User: What is the target, and where does the binder sit?

Expert: It is a YlbF family regulator from Enterococcus. The binder, an antibody Fv, lies across helices that present hydrophobic side chains among charged and polar ones. All structures and binding effects here are computed, not measured.

User: The target sequence is: MKSILDTEAAVKQAVEQLDRLLCDLPQVQEFQALAAKVRNNQTIAQLENEIKEAQQAAVQFGHYGKENAQKAALKKADELTQAYDRHPLVVAYRAQLIEVNDVIQYVTQRIQRGVEELE

The starting antibody is: VH: EVQLVQSGAEVKKPGASVKVSCKASGYILRLYVIHWVRQAPGQGLEWIGGILRKDGETKYRQKFQGRVTMTADTSTSTVYMELSSLRSEDTAVYYCARDIRAPLLLPFGGAFDVWGQGTLVTVSS VL: DVQVTQSPSSLSASVGDRVTITCRSSQSFFQIVVPYPLSWYLHKPGKAPQLLIYEASKRASGVPDRFSGSGSGTDFTLTISSLQPEDFATYYCMQVGVNTSTFGQGTKVEIK

This is the structural model for those sequences.
């Protein structure tokens, strides 16, 4: 029977090695590069700010009973959201996120199953 | 400001279902993700799941998969959470909450900045 | 899935004290897909939770500057620099994931 004390240091080192291996996967590196591009993209940042501003304006116009101005602000928020969702980097980011998350979930499930088999 | 207003308290018997509503005012439902969180008596907060923007896609914590359904009606700016096959341990205050990031790069991925007032659901014989 | 553990489970402090609460995630590589995955909440009985800190260190709108957050990887900290009477409550961290979000078990802060 394997003691808890025998495994603690080995488990910690195995997790650290796994983290390094995951970071070296081509799809993880590609996703991290894409995430940096999205984070630094001024057009995406401006779209996010303009959407927030349009929604805030719609709230203010609704509060003061300005129905036509509220409708215009809501329409603008809708148009900006469509541009955001269609932005090539946003589309690519969302697609690659799914792929990388599947790898992480697979690894997590394999670790959990292995732990349960030892019990 | 954005407000989330939930339906009133419910009392249910084991085996029944409950459907809690969460109406958003001052925001466009299709721009934000709405999450559901509960707190049973003497317990901490527990995330149940979330419903994505205009697409209506959902993610549920595994323990609720198969018992929970989240839907949205954008025409009334209302989201719903239905929990079926109720048990006594489902007695809790149920909260809806808005994800702070809008629009989101992730389907779920922020913090919850606006919360509903909570709905007490009691499951008893 | 990700486990999130807060420390301590409860504490007693006096007004004016510096209070530190920690939150530990069971997995660090989740940050590959969700940078800055942690938020902090204040919860009082009978009220909805209130967001204090998002993205590990950013204060939410209207939150006093005595609240600060720090940390990365698996270890995160909420600090209240000078505890006030209105600050006794239960505090929760939450780790955001792609498919799930997970709350810590909570830390009850009681005034002596």
């Amino acid at each position: 029977m394997k003691s808890i004390l025998d495994t603690e240091a080995a488990v910690k080192q195995a997790v650290e090695q796994l983290d390094r291996l995951l970071c070296d996967l081509p799809q993880v590196q590609e996703f991290q590069a894409l995430a940096a591009k999205v984070r630094n993209n001024q057009t995406i940042a401006q779209l996010e700010n303009e959407i927030k501003e349009a929604q805030q304006a719609a709230v203010q116009f609704g509060h003061y009973g300005k129905e036509n101005a509220q409708k215009a602000a809501l329409k603008k928020a809708d148009e900006l959201t469509q541009a955001y969702d269609r932005h090539p980097l946003v589309v690519a980011y969302r697609a690659q996120l799914i792929e990388v998350n599947d790898v992480i979930q697979y690894v997590t499930q394999r670790i959990q199953r292995g732990v349960e088999e030892l019990e | 400001e954005v407000q989330l207003v939930q339906s009133g308290a419910e009392v249910k018997k084991p085996g029944a279902s409950v459907k809690v509503s969460c109406k958003a005012s001052g925001y466009i439902l299709r721009l934000y993700v709405i999450h559901w969180v509960r707190q049973a008596p003497g317990q901490g907060l527990e995330w149940i799941g979330g419903i994505l923007r205009k697409d209506g896609e959902t993610k549920y914590r595994q323990k609720f998969q198969g018992r929970v359904t989240m839907t949205a009606d954008t025409s009334t700016s209302t989201v719903y959470m239905e929990l079926s096959s109720l048990r006594s341990e489902d007695t809790a205050v149920y909260y809806c909450a808005r994800d702070i990031r809008a629009p989101l790069l992730l389907p779920f991925g922020g913090a919850f900045d606006v919360w509903g007032q909570g709905t007490l659901v009691t499951v008893s014989s | 899935d990700v486990q999130v553990t807060q420390s301590p489970s409860s504490l007693s402090a006096s007004v004016g004290d510096r209070v530190t609460i920690t939150c530990r995630s069971s997995q660090s590589f989740f940050q590959i897909v969700v940078p800055y995955p942690l938020s902090w909440y204040l919860h009082k009985p009978g009220k909805a939770p209130q967001l204090l800190i998002y993205e590990a260190s950013k204060r939410a709108s209207g939150v006093p500057d005595r609240f600060s957050g720090s940390g990365s990887g698996t270890d995160f900290t909420l600090t209240i620099s000078s505890l006030q009477p209105e600050d006794f409550a239960t505090y929760y961290c939450m780790q955001v994931g792609v498919n799930t979000s997970t709350f810590g078990q909570g830390t009850k802060v009681e005034i002596k």

How are residues identified?

Expert: Numbering runs sequentially along each chain, not by an antibody scheme. Binder residues are marked heavy-chain or light-chain; all others are the target's.

User: Heavy-chain Leu31 rests against Ile51, Gln55 and Thr81, while heavy-chain Pro107 grazes Leu97. Do heavy-chain Leu31 to Lys and Pro107 to Leu make a better or worse binder?

Expert: A worse one, by prediction. No reliable pose emerges, so contacts cannot explain it. Charge beside Ile51 or a loosened loop could be responsible.

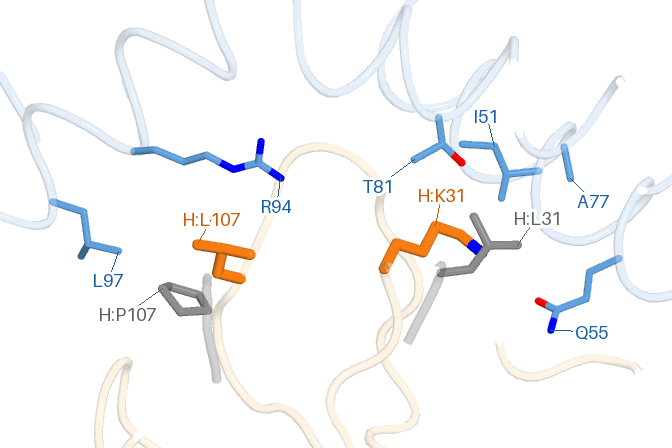
Heavy-chain Leu31 to Lys and Pro107 to Leu near Ile51, Gln55 and Leu97, with old side chains gray, new ones orange and target residues blue. Dashes in these pictures mark polar contacts in a single prediction; a bond that most other predictions lack is treated as absent in the text.

User: Heavy-chain Gly26 brushes Gln55 and Val59, and heavy-chain Arg30 forms a salt bridge with Asp78. How does the mutant with heavy-chain Gly26 to Ser and Arg30 to Ile fare?

Expert: It is predicted to fare worse. Its placement is uncertain. Isoleucine cannot pair with Asp78, a plausible cost, though the serine may contribute.

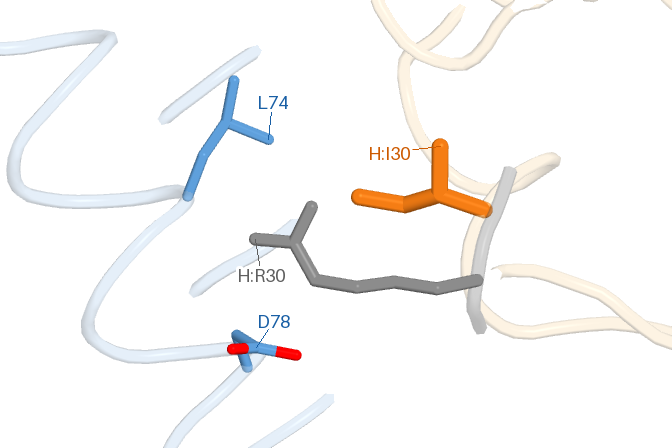
Heavy-chain Arg30 to Ile beside Leu74 and Asp78.

User: The backbone of heavy-chain Leu104 hydrogen-bonds to Arg94. What would you expect heavy-chain Leu104 to Tyr to do to binding?

Expert: Probably nothing, by prediction. Tyrosine only skims Lys52, Tyr84 and Arg94, so its ring seems to add little.

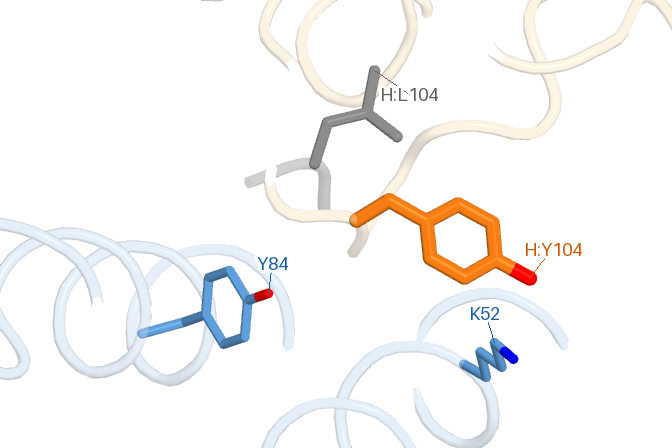
Heavy-chain Leu104 to Tyr near Lys52 and Tyr84.

User: Heavy-chain Tyr32 lies against Gln55 and hydrogen-bonds to it. Is the binder better or worse with heavy-chain Tyr32 to Phe?

Expert: Neither; predicted binding stays comparable. Without the hydroxyl, the ring keeps no stable contact, suggesting that this hydrogen bond is dispensable.

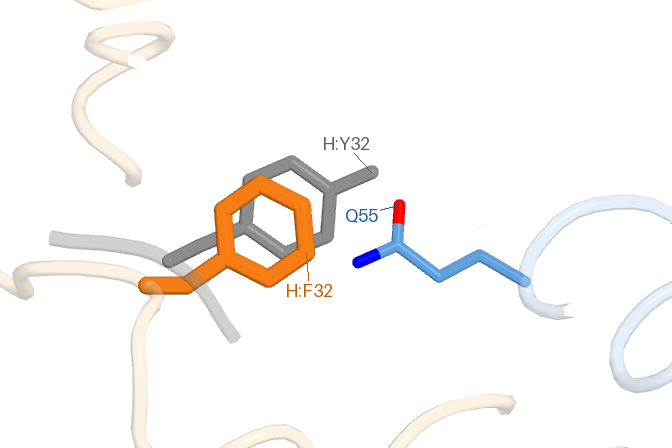
Heavy-chain Tyr32 to Phe beside Gln55.

User: Heavy-chain Arg53 pairs with Asp85 but sits near the positive Arg94, and heavy-chain Gly26 grazes Gln55 and Val59. How do heavy-chain Gly26 to Leu and Arg53 to Tyr fare?

Expert: About equally with the parent, in the predictions. Neither new residue holds a contact. Losing the salt bridge may be offset by relieving repulsion.

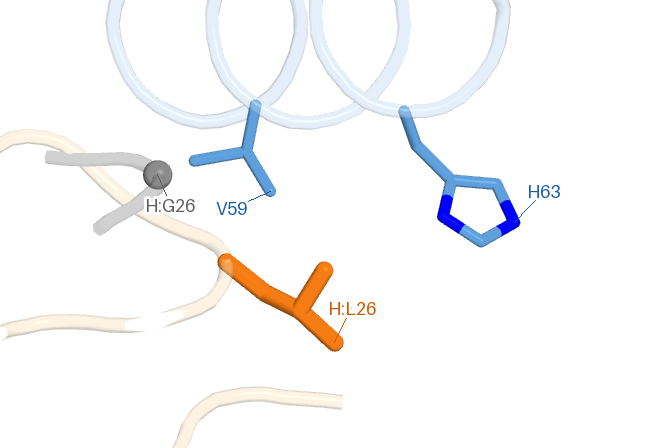
Heavy-chain Gly26 to Leu near Val59 and His63.

User: Light-chain Val33 nestles against Leu97, Val100 and Ile104, and light-chain Asn99 just reaches Asn101. What should light-chain Val33 to Trp and Asn99 to Leu do to binding?

Expert: They are expected to weaken it, leaving the starting design as the parent. The mutant cannot be placed confidently. Tryptophan may be too bulky for this patch, but neither mutation is tested alone.

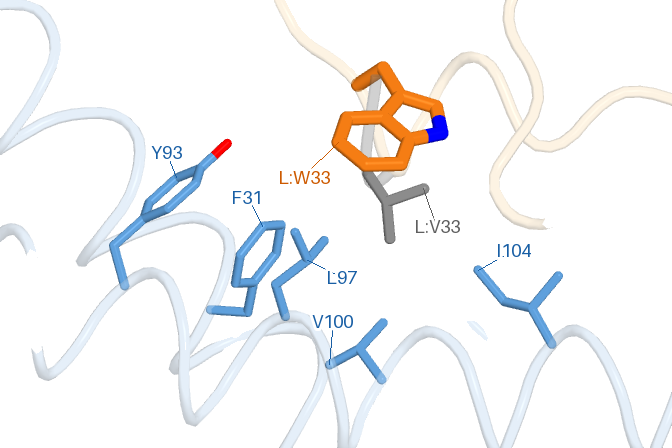
Light-chain Val33 to Trp among Phe31, Leu97, Val100 and Ile104.

User: Light-chain Phe30 lightly touches Ile104. Does light-chain Phe30 to Ile give a better or worse binder?

Expert: A far better one, by prediction, and it becomes the parent. The isoleucine only brushes Asn101 and Ile104, but light-chain Ile32 now presses against Ile104. The smaller side chain may let the loop settle onto the hydrophobic surface.

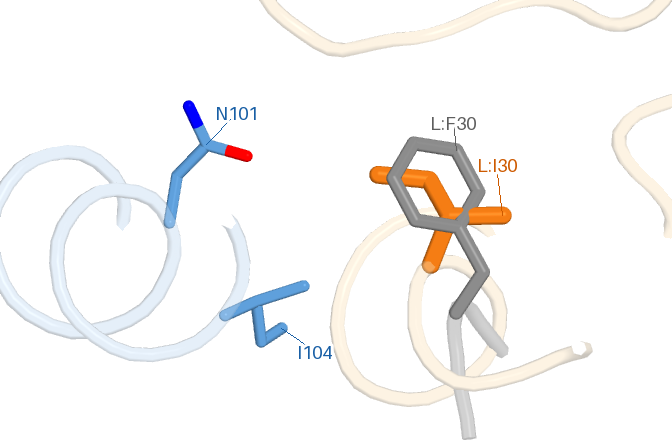
Light-chain Phe30 to Ile near Asn101 and Ile104.

User: Heavy-chain Tyr32 hydrogen-bonds to Gln55, and heavy-chain Leu105 sits among Val38, Val90 and Tyr93. How do heavy-chain Tyr32 to Arg and Leu105 to Asn fare against this parent?

Expert: Far worse, as computed. The pose shifts, arginine finds no lasting partner, and asparagine merely skims Tyr93 and Leu97. A polar amide probably suits that hydrophobic cluster poorly, although the arginine may share the blame.

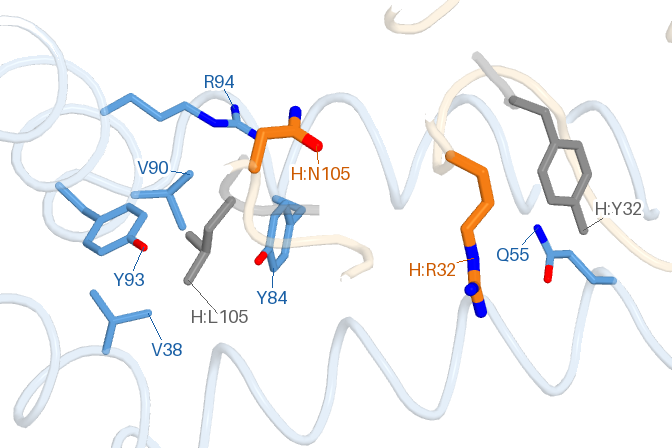
Heavy-chain Tyr32 to Arg and Leu105 to Asn with Val38, Gln55, Val90 and Tyr93.

User: Heavy-chain Leu104 has its backbone bond to Arg94, and light-chain Val33 contacts Phe31, Leu97, Val100 and Ile104. What might heavy-chain Leu104 to Gln with light-chain Val33 to Thr do to binding?

Expert: Little change is predicted, so the parent stays. Glutamine retains the backbone bond, which needs no particular side chain. Threonine keeps Leu97 and Val100, probably because it is shaped like valine.

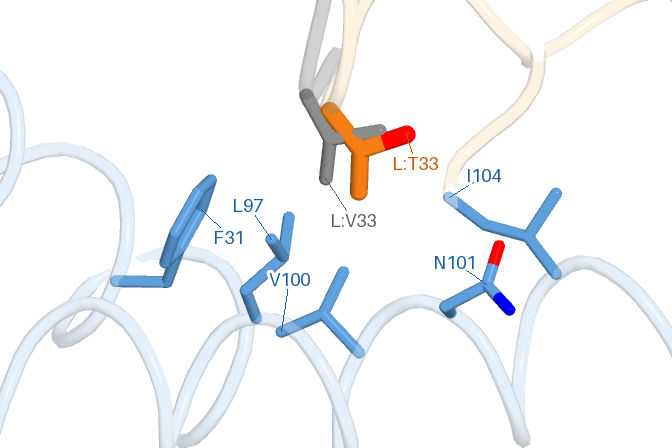
Light-chain Val33 to Thr near Phe31, Leu97, Val100 and Ile104.

User: Heavy-chain Pro103 leans on Ile51, while light-chain Gly97 has no consistent contact. Is the binder better or worse with heavy-chain Pro103 to Asp and light-chain Gly97 to Leu?

Expert: Better, by prediction, and both mutations carry forward. The aspartate forms a salt bridge with Arg39, and heavy-chain Leu104 takes up Ile51, although heavy-chain Arg101 now lies near the like-charged Arg94. The charge pair is a plausible cause, but the new leucine, despite making no steady contact, could act indirectly.

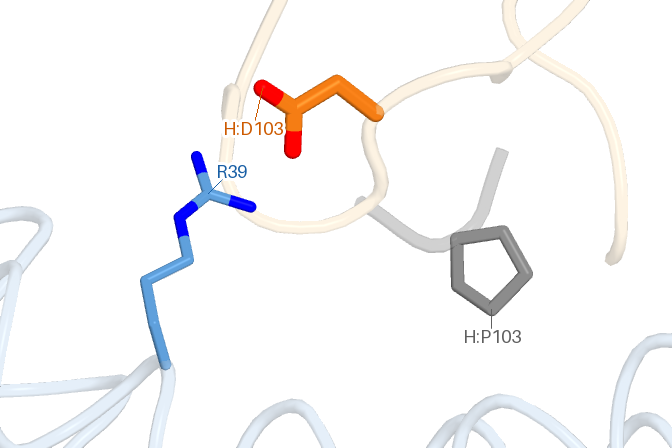
Heavy-chain Pro103 to Asp beside Arg39.

User: Heavy-chain Tyr27 now lies against Val59 and Leu74, and heavy-chain Arg53 grazes Thr81. How do heavy-chain Tyr27 to Leu and Arg53 to Lys fare?

Expert: About equally in the predictions, so neither is kept. Leucine loses the ring's contacts, and lysine just reaches Thr81 and Asp85. Those ring contacts seem to matter little.

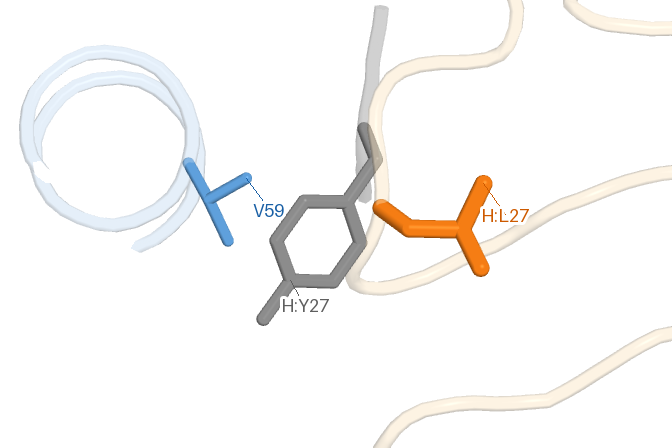
Heavy-chain Tyr27 to Leu near Val59.

User: Light-chain Val34 has no regular contact with the target. What would you expect from light-chain Val34 to Leu?

Expert: Weaker predicted binding. Leucine reaches Leu97, but light-chain Phe29 loses Val15, light-chain Ile32 loses Ile104, and heavy-chain Tyr27 loses Leu74. The extra bulk may displace more useful packing.

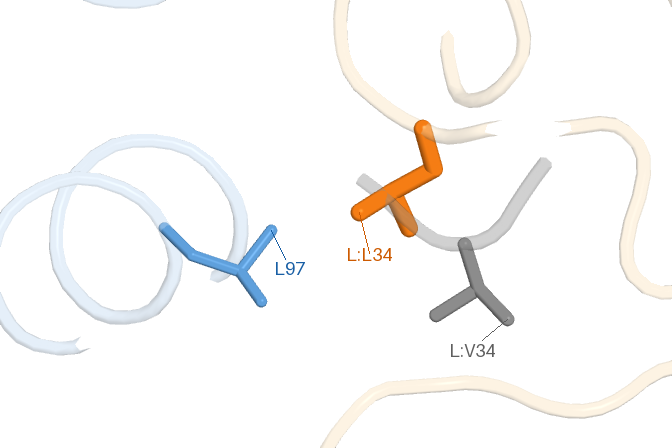
Light-chain Val34 to Leu beside Leu97.

User: In the parent, heavy-chain Tyr27 touches Val59 and Leu74, while heavy-chain Ile100 lacks a stable contact. Do heavy-chain Tyr27 to Trp and Ile100 to Leu make a better or worse binder?

Expert: A better one, as modelled, and it becomes the parent. Neither new residue steadily touches the target, while heavy-chain Leu106 replaces heavy-chain Pro107 against Leu97. The contacts do not clearly explain the gain.

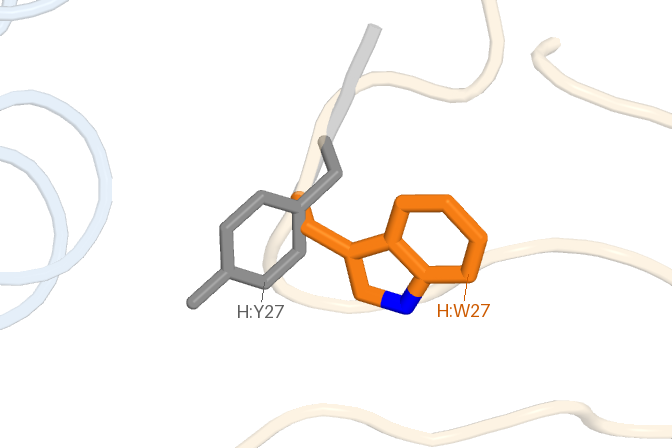
Heavy-chain Tyr27 to Trp, with no target residue close enough to draw.

User: Heavy-chain Leu31 now meets Gln55 and Leu74, and heavy-chain Asp103 pairs with Arg39. How do heavy-chain Leu31 to Asn and Asp103 to Gly fare?

Expert: They are predicted to fare worse. Asparagine hydrogen-bonds to Thr81, but the salt bridge disappears and heavy-chain Leu105 loses Arg39 and Tyr84. Lost charge pairing, a floppier loop or reduced hydrophobic contact could each contribute.

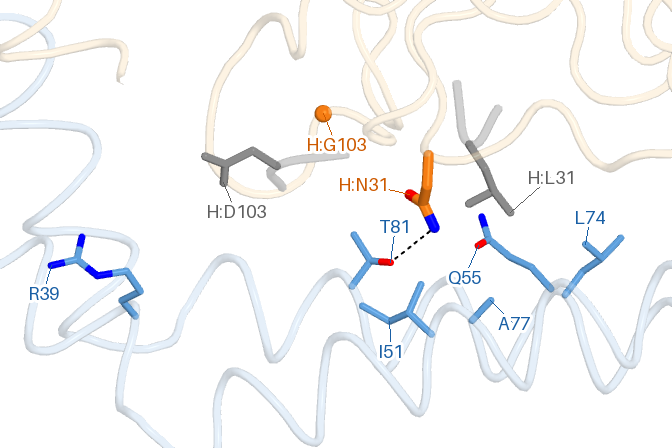
Heavy-chain Leu31 to Asn and Asp103 to Gly with Arg39, Gln55, Leu74 and Thr81.

User: The parent's heavy-chain Leu105 is surrounded by Val38, Arg39, Tyr84, Val90 and Tyr93, with its backbone bonded to Arg94. What should heavy-chain Leu105 to Ala do to binding?

Expert: It is expected to weaken it greatly. Alanine makes backbone hydrogen bonds to Tyr84 and Arg94 but packs only against Tyr93, and heavy-chain Asp103 loses its salt bridge. Leucine probably anchors the loop by filling this pocket, which also fits the asparagine mutant's result.

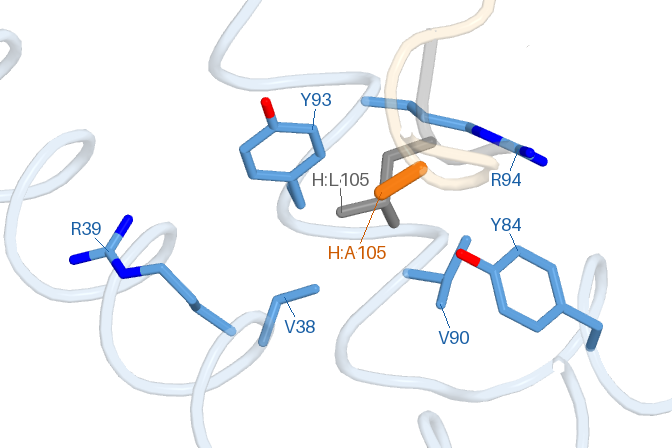
Heavy-chain Leu105 to Ala among Val38, Arg39, Tyr84, Val90, Tyr93 and Arg94.

User: Which design is best overall?

Expert: The one combining heavy-chain Tyr27 to Trp, Ile100 to Leu and Pro103 to Asp with light-chain Phe30 to Ile and Gly97 to Leu. It is predicted to bind far better than the start, with a confidently modelled interface.

Its sequence is: VH: EVQLVQSGAEVKKPGASVKVSCKASGWILRLYVIHWVRQAPGQGLEWIGGILRKDGETKYRQKFQGRVTMTADTSTSTVYMELSSLRSEDTAVYYCARDLRADLLLPFGGAFDVWGQGTLVTVSS VL: DVQVTQSPSSLSASVGDRVTITCRSSQSFIQIVVPYPLSWYLHKPGKAPQLLIYEASKRASGVPDRFSGSGSGTDFTLTISSLQPEDFATYYCMQVLVNTSTFGQGTKVEIK

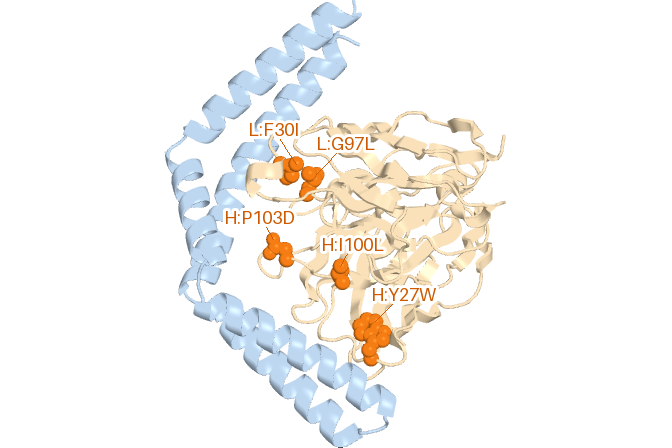
The whole final complex, with the target pale blue, the binder pale orange and the changed side chains as orange spheres.

User: What does this target want from a binder?

Expert: The predictions favor a substantial hydrophobic anchor, heavy-chain Leu105, among Val38, Tyr84, Val90 and Tyr93, with loop backbone bonds to Arg94. They also favor an acid at heavy-chain 103 facing Arg39 and a nonpolar heavy-chain 31, though both inferences rest on paired mutations.

On the light chain, they favor a snug hydrophobic loop: light-chain Phe29 against Val15, Leu22 and Ile104, light-chain Ile32 against Cys23 and Ile104, and a compact light-chain 33 against Leu97 and Val100. Isoleucine is much preferred to phenylalanine at light-chain 30, despite its faint contacts.

They argue against shrinking heavy-chain Leu105 or enlarging light-chain Val34 and, less certainly, against a polar heavy-chain 105 or a bulky light-chain 33. An added contact can come at the expense of its neighbors, so judge each mutation by the fit of the whole loop.